User: The target is an MBL fold metallo-hydrolase from Bacillales: MQEGSSLRIYTFPLGPLQTNCYVVANEETNEAIIIDAGMHPGELLDKANEYEVQAILLTHAHFDHMGGLEQVRKKTGAPVYIHNAEQEWLTNPTLNGSSNWPMIGGPMTTDRAEHEVKDGDLLTFAGFNVQVMETPGHTPGGVSFLIGQELFSGDTLFAHSIGRTDLPGGNYEQLIRSIQEKLLPLPEETRVYPGHGPDTTIGFEKLHNPFIVETLR

The starting binder is a nanobody: DVQLVESGGGLVQPGGSLRLSCAASGFTSRDDAMGWFRQAPGKEREFIGAILQEYGVAYYADSEQGRFTISRDNSKNTLYLQMNSLRPEDTAVYYCAKNRSSWMDLGDPEEWDYWGQGTLVTVSS

Structure prediction before any mutation:
């Protein structure tokens, strides 16, 4: 729908790990979604308060992406969506990694998500069609969200880098396959909004990402 | 295998500055933590801070606020500690450390796999 496509993306690097969390807003309807809910979410919530938040979408359940989730859920009243493989991670500080980070405020837990997503789901919030893509490898239940030409990759693809695969549940070959099969086929102008660091494009990463260029040879 | 070599220590007057370097060689991973500890005479090793490479951030012990800065030059595989406004209490051997493990209690020296030999910093008038 052309008239309902007034998309704005606000980026909030939250908490001690500066985790990118996003408010994706429809300026025509004043509705929004939130993608990841990091620690110390005050600035994100100040912006989100300008909109009616329809959903909170989690790319994966590492503590820095969900550590503020209870606060965000309570303030917005919005339901939470996660891949089923990581529901248990929300309630288990060993699985989400927070039990090993007492200096940052671990252990951390949240209530389970209200809804689960899977590969190929097409969800509609705030007038946006949100395509769910399973992109495991950094975590076993990692997902990416595609809205038009805007890709929220979590910790799968970064500018000039990829997610680490040496944490519990990580798998290097799986992550490379996720990138090659799900992300690289997207149009080259697709903008990538990662879980950490600056945004980029699929086209730029195809040409310049050392982890991708090496695998394309 | 992994070697860490600190340099830049020495005698400095109170209020002065020093920059310590830690050159890493051997196996290195972009995902490992690198950090600084110090040990004053008769004290246990004290965590100063670390670079958390995946996240691109430096994390500091609660007791270190504003005087020390940690940075890393990945092209030279070198970690730095910039120390400003030095005080006699900062007199210590300063150690660079590297961890192969991802999630850990950064303040616990036993969680770190590799250590340099240390460089002495003496702050005296």
């Amino acid at each position: 729908m052309q008239e309902g496509s007034s998309l704005r993306i606000y980026t909030f690097p939250l908490g001690p790990l500066q985790t990118n969390c996003y408010v994706v807003a429809n300026e025509e309807t004043n509705e929004a979604i939130i993608i990841d809910a990091g620690m110390h979410p005050g600035e994100l919530l100040d912006k989100a308060n300008e909109y009616e938040v329809q959903a909170i979408l989690l790319t994966h359940a590492h503590f820095d992406h969900m550590g503020g989730l209870e606060q965000v859920r309570k303030k917005t009243g919005a339901p939470v969506y996660i891949h089923n493989a990581e529901q248990e991670w929300l309630t288990n500080p060993t699985l989400n990694g927070s039990s090993n980070w007492p200096m940052i405020g671990g252990p951390m837990t949240t209530d389970r998500a209200e809804h689960e997503v899977k590969d190929g789901d097409l969800l509609t919030f705030a007038g946006f069609n949100v395509q769910v893509m399973e992109t495991p490898g950094h975590t076993p239940g990692g997902v990416s969200f595609l809205i038009g030409q805007e890709l929220f990759s979590g910790d799968t693809l970064f500018a000039h880098s990829i997610g680490r695969t040496d944490l519990p549940g990580g798998n290097y070959e799986q992550l490379i396959r996720s990138i090659q099969e799900k992300l690289l086929p997207l149009p080259e102008e697709t903008r990538v909004y990662p879980g950490h660091g600056p945004d980029t494009t699929i086209g730029f990463e195809k040409l310049h990402n050392p982890f991708i260029v090496e695998t394309l040879r | 295998d992994v070697q860490l070599v600190e340099s830049g220590g020495g005698l400095v007057q109170p209020g002065g500055s020093l920059r310590l370097s830690c050159a890493a060689s051997g196996f290195t991973s972009r995902d490992d933590a690198m950090g600084w500890f110090r040990q004053a005479p008769g004290k246990e090793r004290e965590f100063i801070g670390a670079i958390l490479q995946e996240y691109g951030v430096a994390y500091y012990a609660d007791s270190e606020q504003g005087r020390f800065t940690i940075s890393r030059d990945n092209s030279k595989n070198t970690l730095y500690l910039q120390m400003n406004s030095l005080r006699p209490e900062d007199t210590a051997v300063y150690y660079c450390a590297k961890n192969r493990s991802s999630w850990m209690d950064l303040g616990d020296p036993e969680e770190w796999d590799y250590w340099g030999q240390g460089t002495l910093v003496t702050v005296s008038s």

Where does it sit?

Reply: Structures and outcomes here are all computed, so every statement about binding is a prediction, not a measurement. Numbering is sequential along each chain, with no antibody scheme.

The binder's CDR1 meets the target loop carrying Arg164 and Asp166. CDR2 reaches target Arg164, Leu17, His196, Trp101 and Met103. In CDR3, binder Trp103 nestles among target residues including His62, Phe63, Trp101 and Leu167.

User: What does Asp31Glu/Trp103Leu do to the binder?

Reply: The modelled interface deteriorates sharply, and no reliable pose emerges. Binder Asp31 originally rests against target Arg164, and glutamate keeps its charge. Shrinking the well-surrounded Trp103 seems the likelier cause, though this candidate cannot separate the mutations.

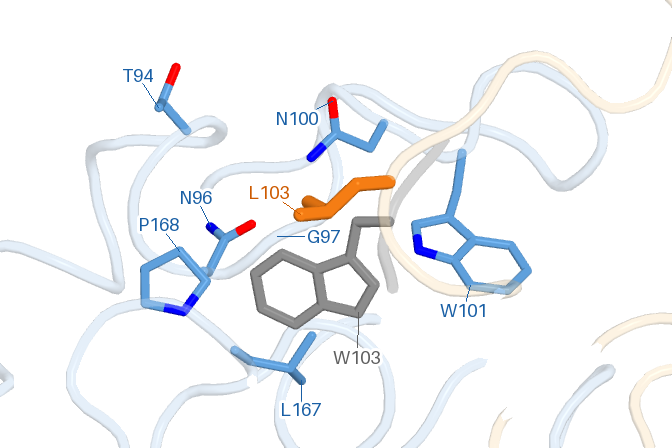
Trp103Leu near target Asn100, Trp101 and Leu167, with the old side chain gray, the new one orange and the target blue. Only one of the repeated predictions is pictured each time, with dashes for its possible hydrogen bonds; the text counts only contacts that most of the models share.

User: And Glu54Tyr?

Reply: It is predicted to stabilize the complex greatly and becomes the best design so far. Binder Glu54 forms a salt bridge with target Arg164 but lies near the target's negative Asp155. Tyrosine instead lies against target Phe158, Gly163 and Arg164 and hydrogen-bonds to the Arg164 backbone. Binder Arg30 also gains a hydrogen bond to target Ser161. Better packing and less repulsion probably outweigh the lost salt bridge.

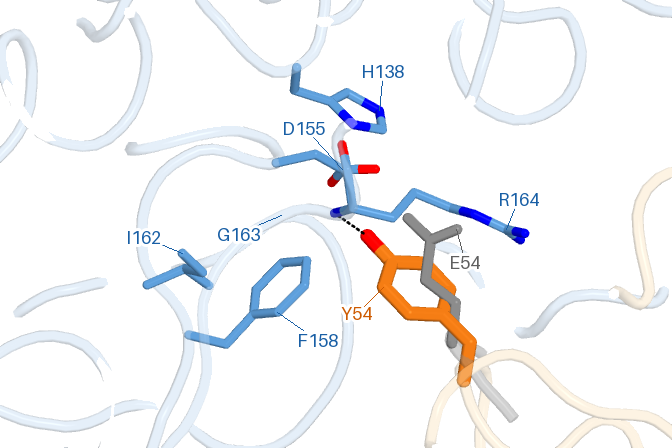
Glu54Tyr beside target Asp155, Phe158 and Arg164.

User: With Tyr54 in place, how does Tyr55Glu fare?

Reply: It is expected to hurt badly. Binder Tyr55 leans on target Leu17 and His196, whereas the glutamate candidate cannot be placed with confidence. That surface presumably suits a broad ring better than a carboxylate, which is costly to remove from water.

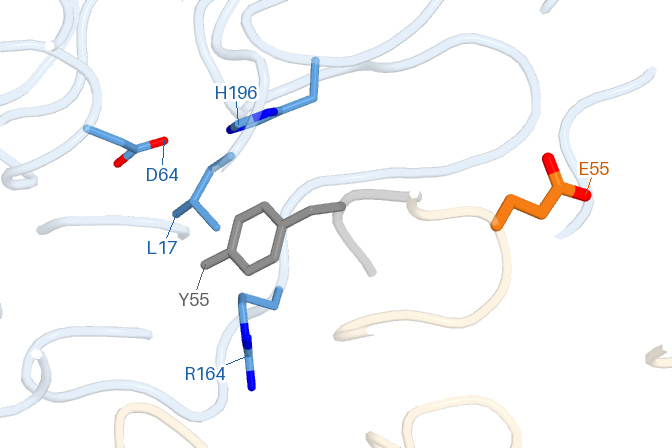
Tyr55Glu laid onto the earlier pose, with target Leu17, Asp64 and His196.

User: What about Tyr54Thr?

Reply: This candidate underperforms heavily in silico. Threonine only grazes target Arg164, giving up the backbone hydrogen bond and the packing against target Phe158 and Gly163. It appears too short to span the gap, and a new hydrogen bond from binder Ser102 to target Arg164 does not compensate.

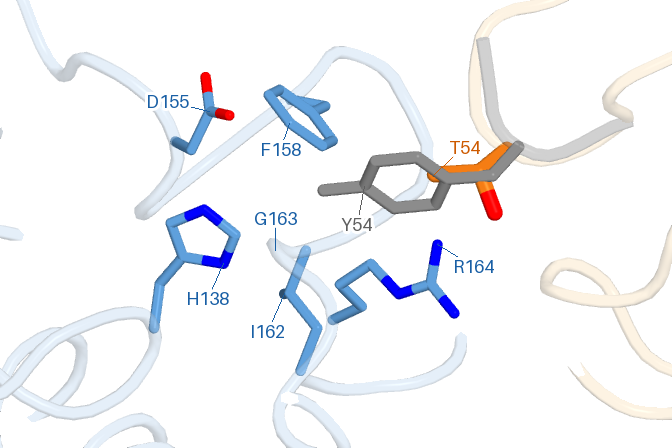
Tyr54Thr with target Phe158, Gly163 and Arg164.

User: How does Asp31Tyr/Met104Phe compare?

Reply: The modelled interface is essentially unchanged, so neither mutation is kept. Binder Tyr31 contacts target Arg164 and Asp166, without the aspartate's like-charge pairing with the latter. Binder residue 104 merely brushes target Asn100 and Trp101 in either form. The contacts do not explain why easing the repulsion brings no net gain.

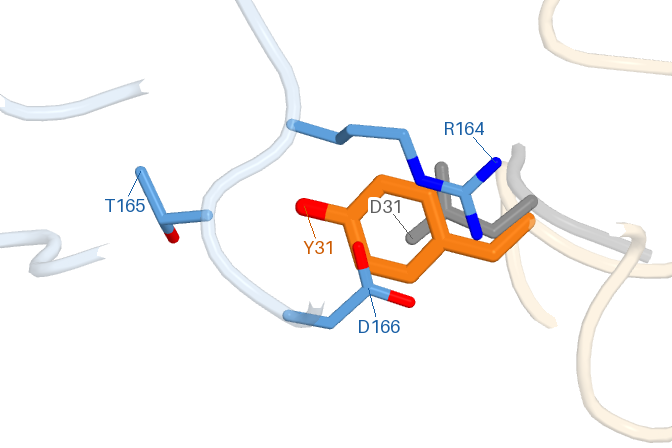
Asp31Tyr beside target Arg164, Thr165 and Asp166.

User: What happens with Tyr54Trp/Tyr59Leu?

Reply: The pair is predicted to destabilize the complex. Binder Trp54 retains target Phe158 but loses Gly163 and Arg164, backbone hydrogen bond included. Binder Leu59 keeps target Pro16 and gains Trp101, but surrenders Met103, Ile104 and a hydrogen bond to the Met103 backbone. Either mutation could be responsible, since each removes both packing and a polar anchor.

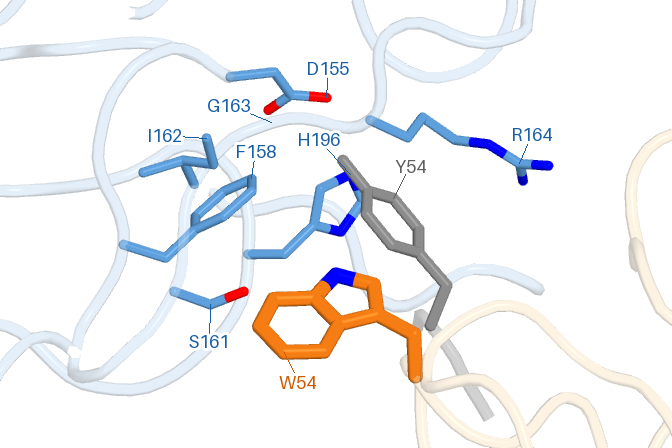
Tyr54Trp near target Phe158, Gly163 and Arg164.

User: And Tyr54Lys/Asp105Arg?

Reply: The modelled interface deteriorates severely, leaving no dependable pose. Besides removing the binder's Tyr54 ring, this replaces binder Asp105, which touches target Pro102 and shares a backbone hydrogen bond with target Asn100. Lysine may be repelled by target Arg164, but the cause remains uncertain.

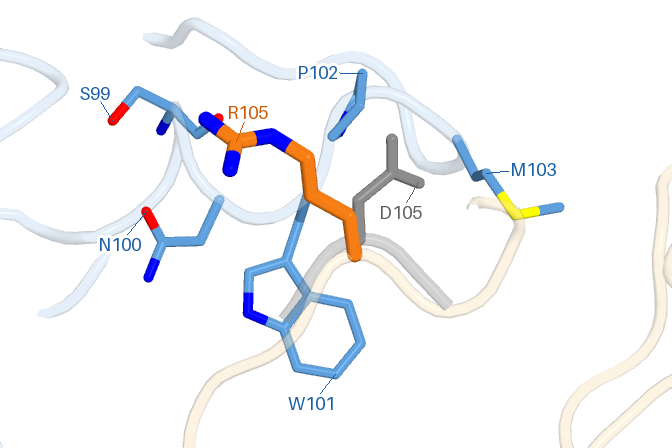
Asp105Arg laid onto the earlier pose, with target Asn100, Trp101 and Pro102.

User: What does Asp31His/Leu52Val do?

Reply: It is expected to hurt. Binder His31 contacts target Arg164 and Asp166, much as tyrosine does. Binder Leu52 rests on target Trp101, however, while the shorter valine finds no lasting partner, and binder Tyr59 loses its packing against target Met103. The lost hydrophobic contact is a plausible cause, though it is not tested alone.

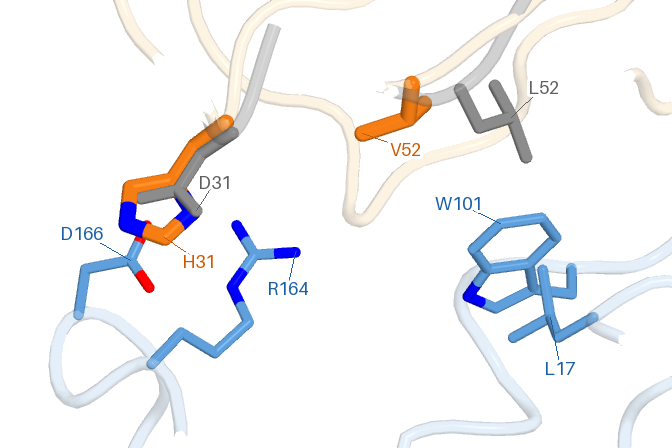
Asp31His/Leu52Val with target Leu17, Trp101, Arg164 and Asp166.

User: How about Asp31Tyr/Tyr59Met?

Reply: This candidate outperforms the Glu54Tyr design in silico and becomes the best design so far. Binder Tyr31 again lies against target Arg164 and Asp166. Binder Met59 gives up the hydrogen bond to the target's Met103 backbone, but keeps target Pro16, Met103 and Ile104 and adds Trp101. Binder Leu106 also gains target Met103. Flexible methionine may fit this hydrophobic patch well, although the gain belongs to the pair.

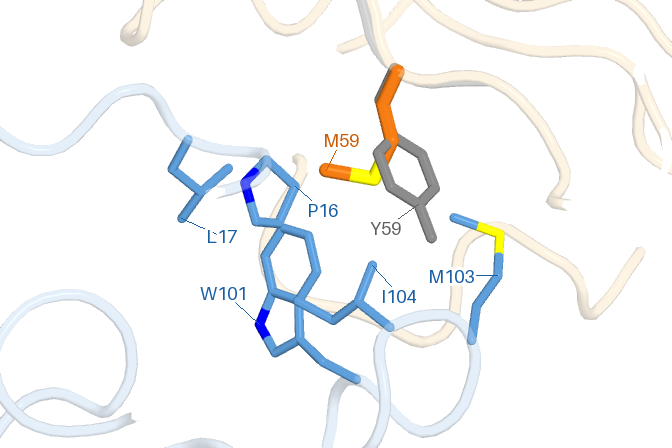
Tyr59Met among target Pro16, Trp101, Met103 and Ile104.

User: Building on that, what about Tyr31Pro/Leu106His?

Reply: It is predicted to destabilize the complex substantially. Binder Pro31 lets go of target Arg164 and Asp166, and neighbouring Arg30 loses its hold on target Ser161, Ile162 and Phe211. Proline's restricted backbone may distort CDR1. Binder residue 106 also switches from target Met103 to Trp101, which could contribute.

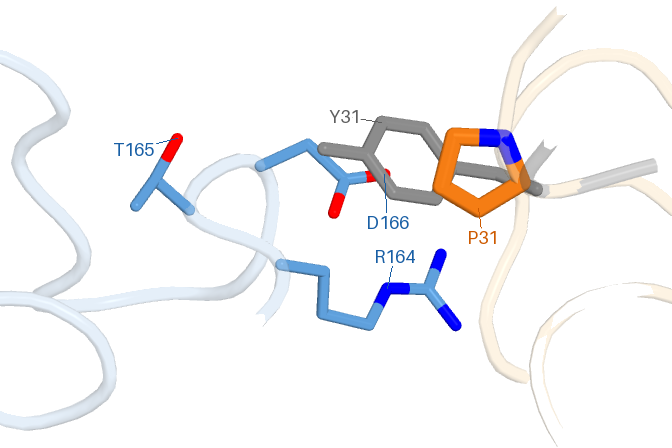
Tyr31Pro beside target Arg164, Thr165 and Asp166.

User: What is the effect of Trp103Val?

Reply: The modelled interface deteriorates. Binder Trp103 spans target His62, Phe63, Gly97, Asn100, Trp101 and Leu167, while valine only skims Asn100. Other contacts go too, including binder Met59 with target Pro16 and binder Asp105 with target Pro102. The large ring probably both fills this pocket and steadies the pose.

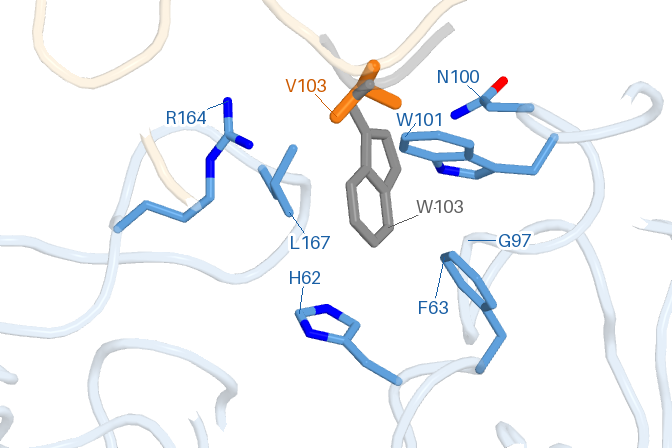
Trp103Val among target His62, Phe63, Asn100, Trp101 and Leu167.

User: And Ser102Asp/Gly107Glu?

Reply: The pair is expected to help, and both mutations join the best design so far. Binder Ser102 has only glancing contact with target Trp101 and Arg164, whereas aspartate forms a salt bridge with Arg164. Binder Glu107 settles against target Met103, which glycine hardly reaches.

These gains apparently outweigh the loss of binder Ser101's hydrogen bond to target Arg164 and of contacts with target Ile104 and His62. The charge pairing is an attractive explanation, but neither mutation is isolated.

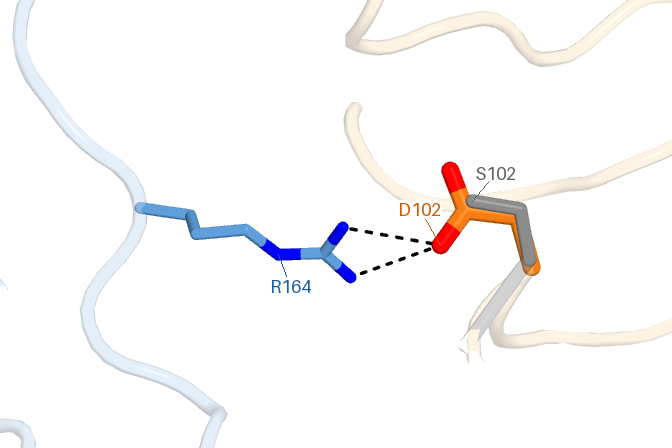
Ser102Asp beside target Arg164.

User: From there, how does Trp103Arg fare?

Reply: It underperforms in silico. Arginine keeps target Leu167 but loses Phe63, Gly97, Asn100 and Trp101. Binder Asp105 also parts from target Asn100 and Pro102. Together with the valine result, this suggests that neither length nor hydrophobicity alone replaces a broad aromatic face.

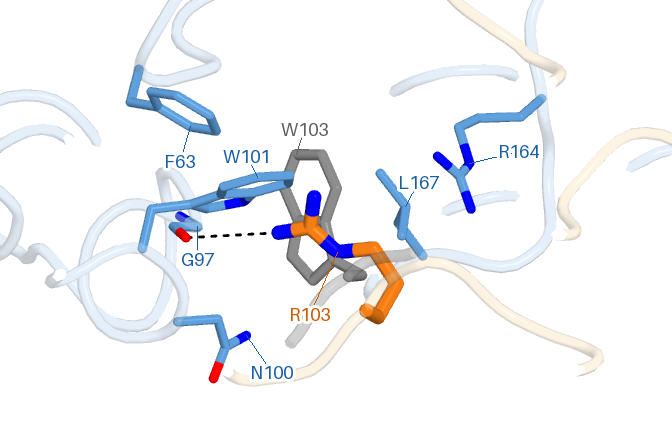
Trp103Arg with target Phe63, Trp101, Arg164 and Leu167.

User: What about Asp102Arg?

Reply: The modelled interface deteriorates greatly. The salt bridge disappears, and binder Arg102 makes only marginal contact with target Arg164 and Asp166. Binder Trp103 regains target His62, without rescuing the candidate. With serine also making little contact, the results point to negative charge as the best match here.

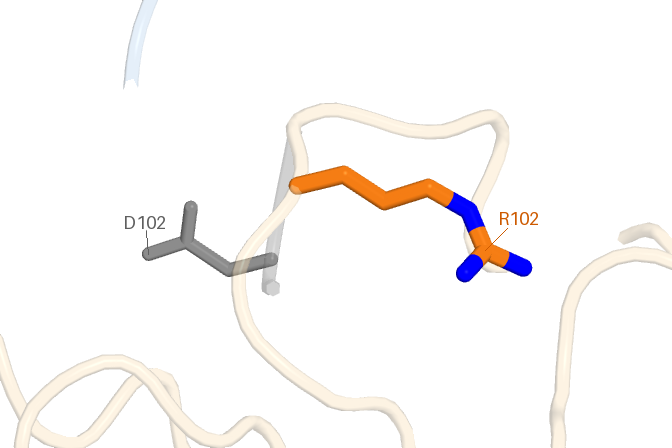
Asp102Arg with the old binder laid onto the new pose and no target residue near enough to draw.

User: What does Arg30Leu/Tyr54Asn do?

Reply: It is predicted to destabilize the complex. Binder Leu30 still meets target Phe211 but cannot make arginine's hydrogen bonds to target Ser161 and the Ile162 backbone. Binder Asn54 scarcely reaches target Arg164. That resembles the threonine candidate, so the missing ring probably contributes.

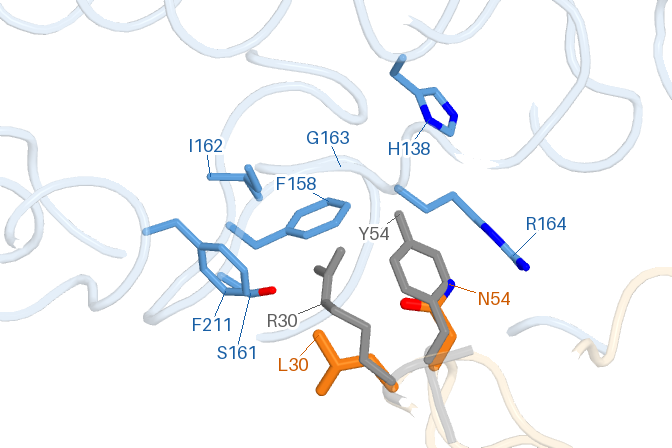
Arg30Leu/Tyr54Asn with target Phe158, Ser161, Ile162, Arg164 and Phe211.

User: And Tyr54Asp/Leu106Trp?

Reply: This is expected to hurt a great deal. Binder Asp54 loses tyrosine's packing and hydrogen bond, just brushing target Arg164, and may be repelled by target Asp155. Binder Trp106 covers target Trp101 as well as Met103, but binder Val57 loses target Leu17. Any benefit from the extra bulk seems overwhelmed.

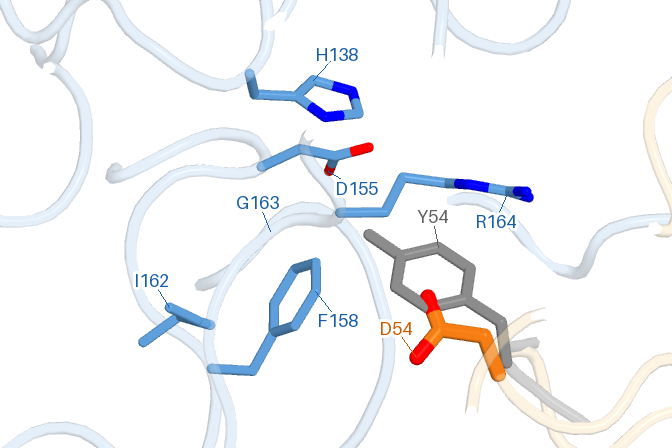
Tyr54Asp near target Asp155, Phe158 and Arg164.

User: How does Arg30Asp/Met59Tyr compare?

Reply: It roughly ties with the best design so far in silico and is not kept. Binder Asp30 loses the hydrogen bonds to target Ser161 and Ile162 and most contact with Phe211. Binder Tyr59 trades target Trp101 for Ile104, while binder Leu106 picks up Trp101 and binder Phe47 loses target Met103. Either the arginine's bonds matter little or the changes offset each other; the contacts do not settle it.

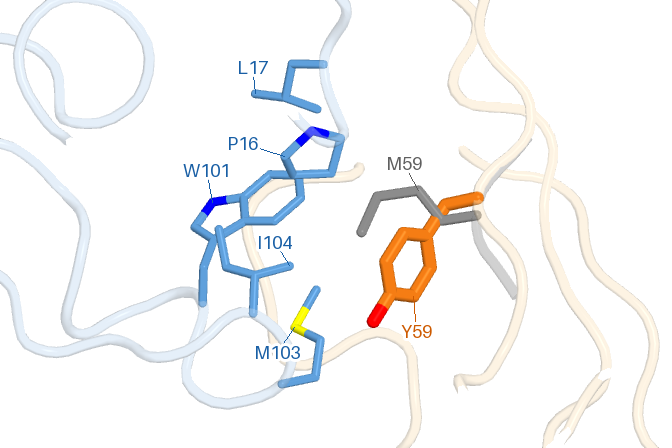
Met59Tyr among target Pro16, Trp101, Met103 and Ile104.

User: Which design is best overall?

Reply: The one carrying Asp31Tyr/Glu54Tyr/Tyr59Met/Ser102Asp/Gly107Glu, which far outperforms the start in silico and has a confidently modelled interface.

Its sequence is: DVQLVESGGGLVQPGGSLRLSCAASGFTSRYDAMGWFRQAPGKEREFIGAILQYYGVAMYADSEQGRFTISRDNSKNTLYLQMNSLRPEDTAVYYCAKNRSDWMDLEDPEEWDYWGQGTLVTVSS

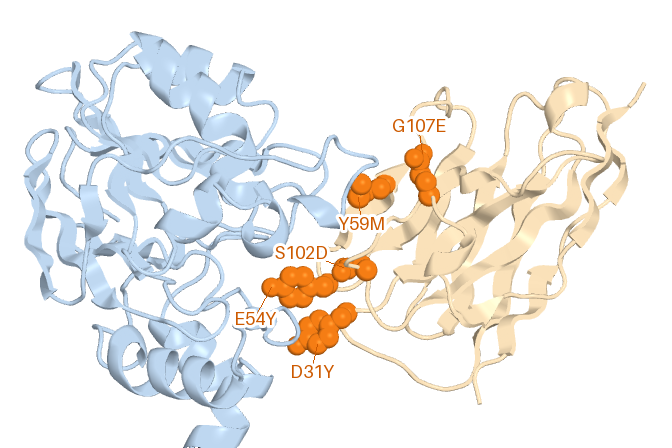
The whole final complex, with the target pale blue, the binder pale orange and side chains that differ from the start as orange spheres.

User: What does this target want from a binder?

Reply: The predictions favor aromatic anchors on the binder: Tyr54 against target Phe158 and the Arg164 backbone, Tyr55 against target Leu17 and His196, and Trp103 in the pocket lined by target Phe63, Trp101 and Leu167.

Around target Arg164, they favor an acidic side chain at binder position 102 and, less certainly, a neutral ring at 31. The target's Trp101 and Met103 patch appears to suit side chains long enough to reach it, such as binder Leu52, Met59, Leu106 and Glu107, though that evidence comes from paired mutations. Binder positions 30 and 59 may allow some latitude.

The predictions argue against short or charged residues at binder position 54, glutamate at 55, arginine at 102, valine or arginine at 103, and probably proline at 31. Charge seems to need careful placement: an acid can pair with target Arg164 from either 54 or 102, but at 54 it also lies near target Asp155, and there the predictions strongly prefer tyrosine.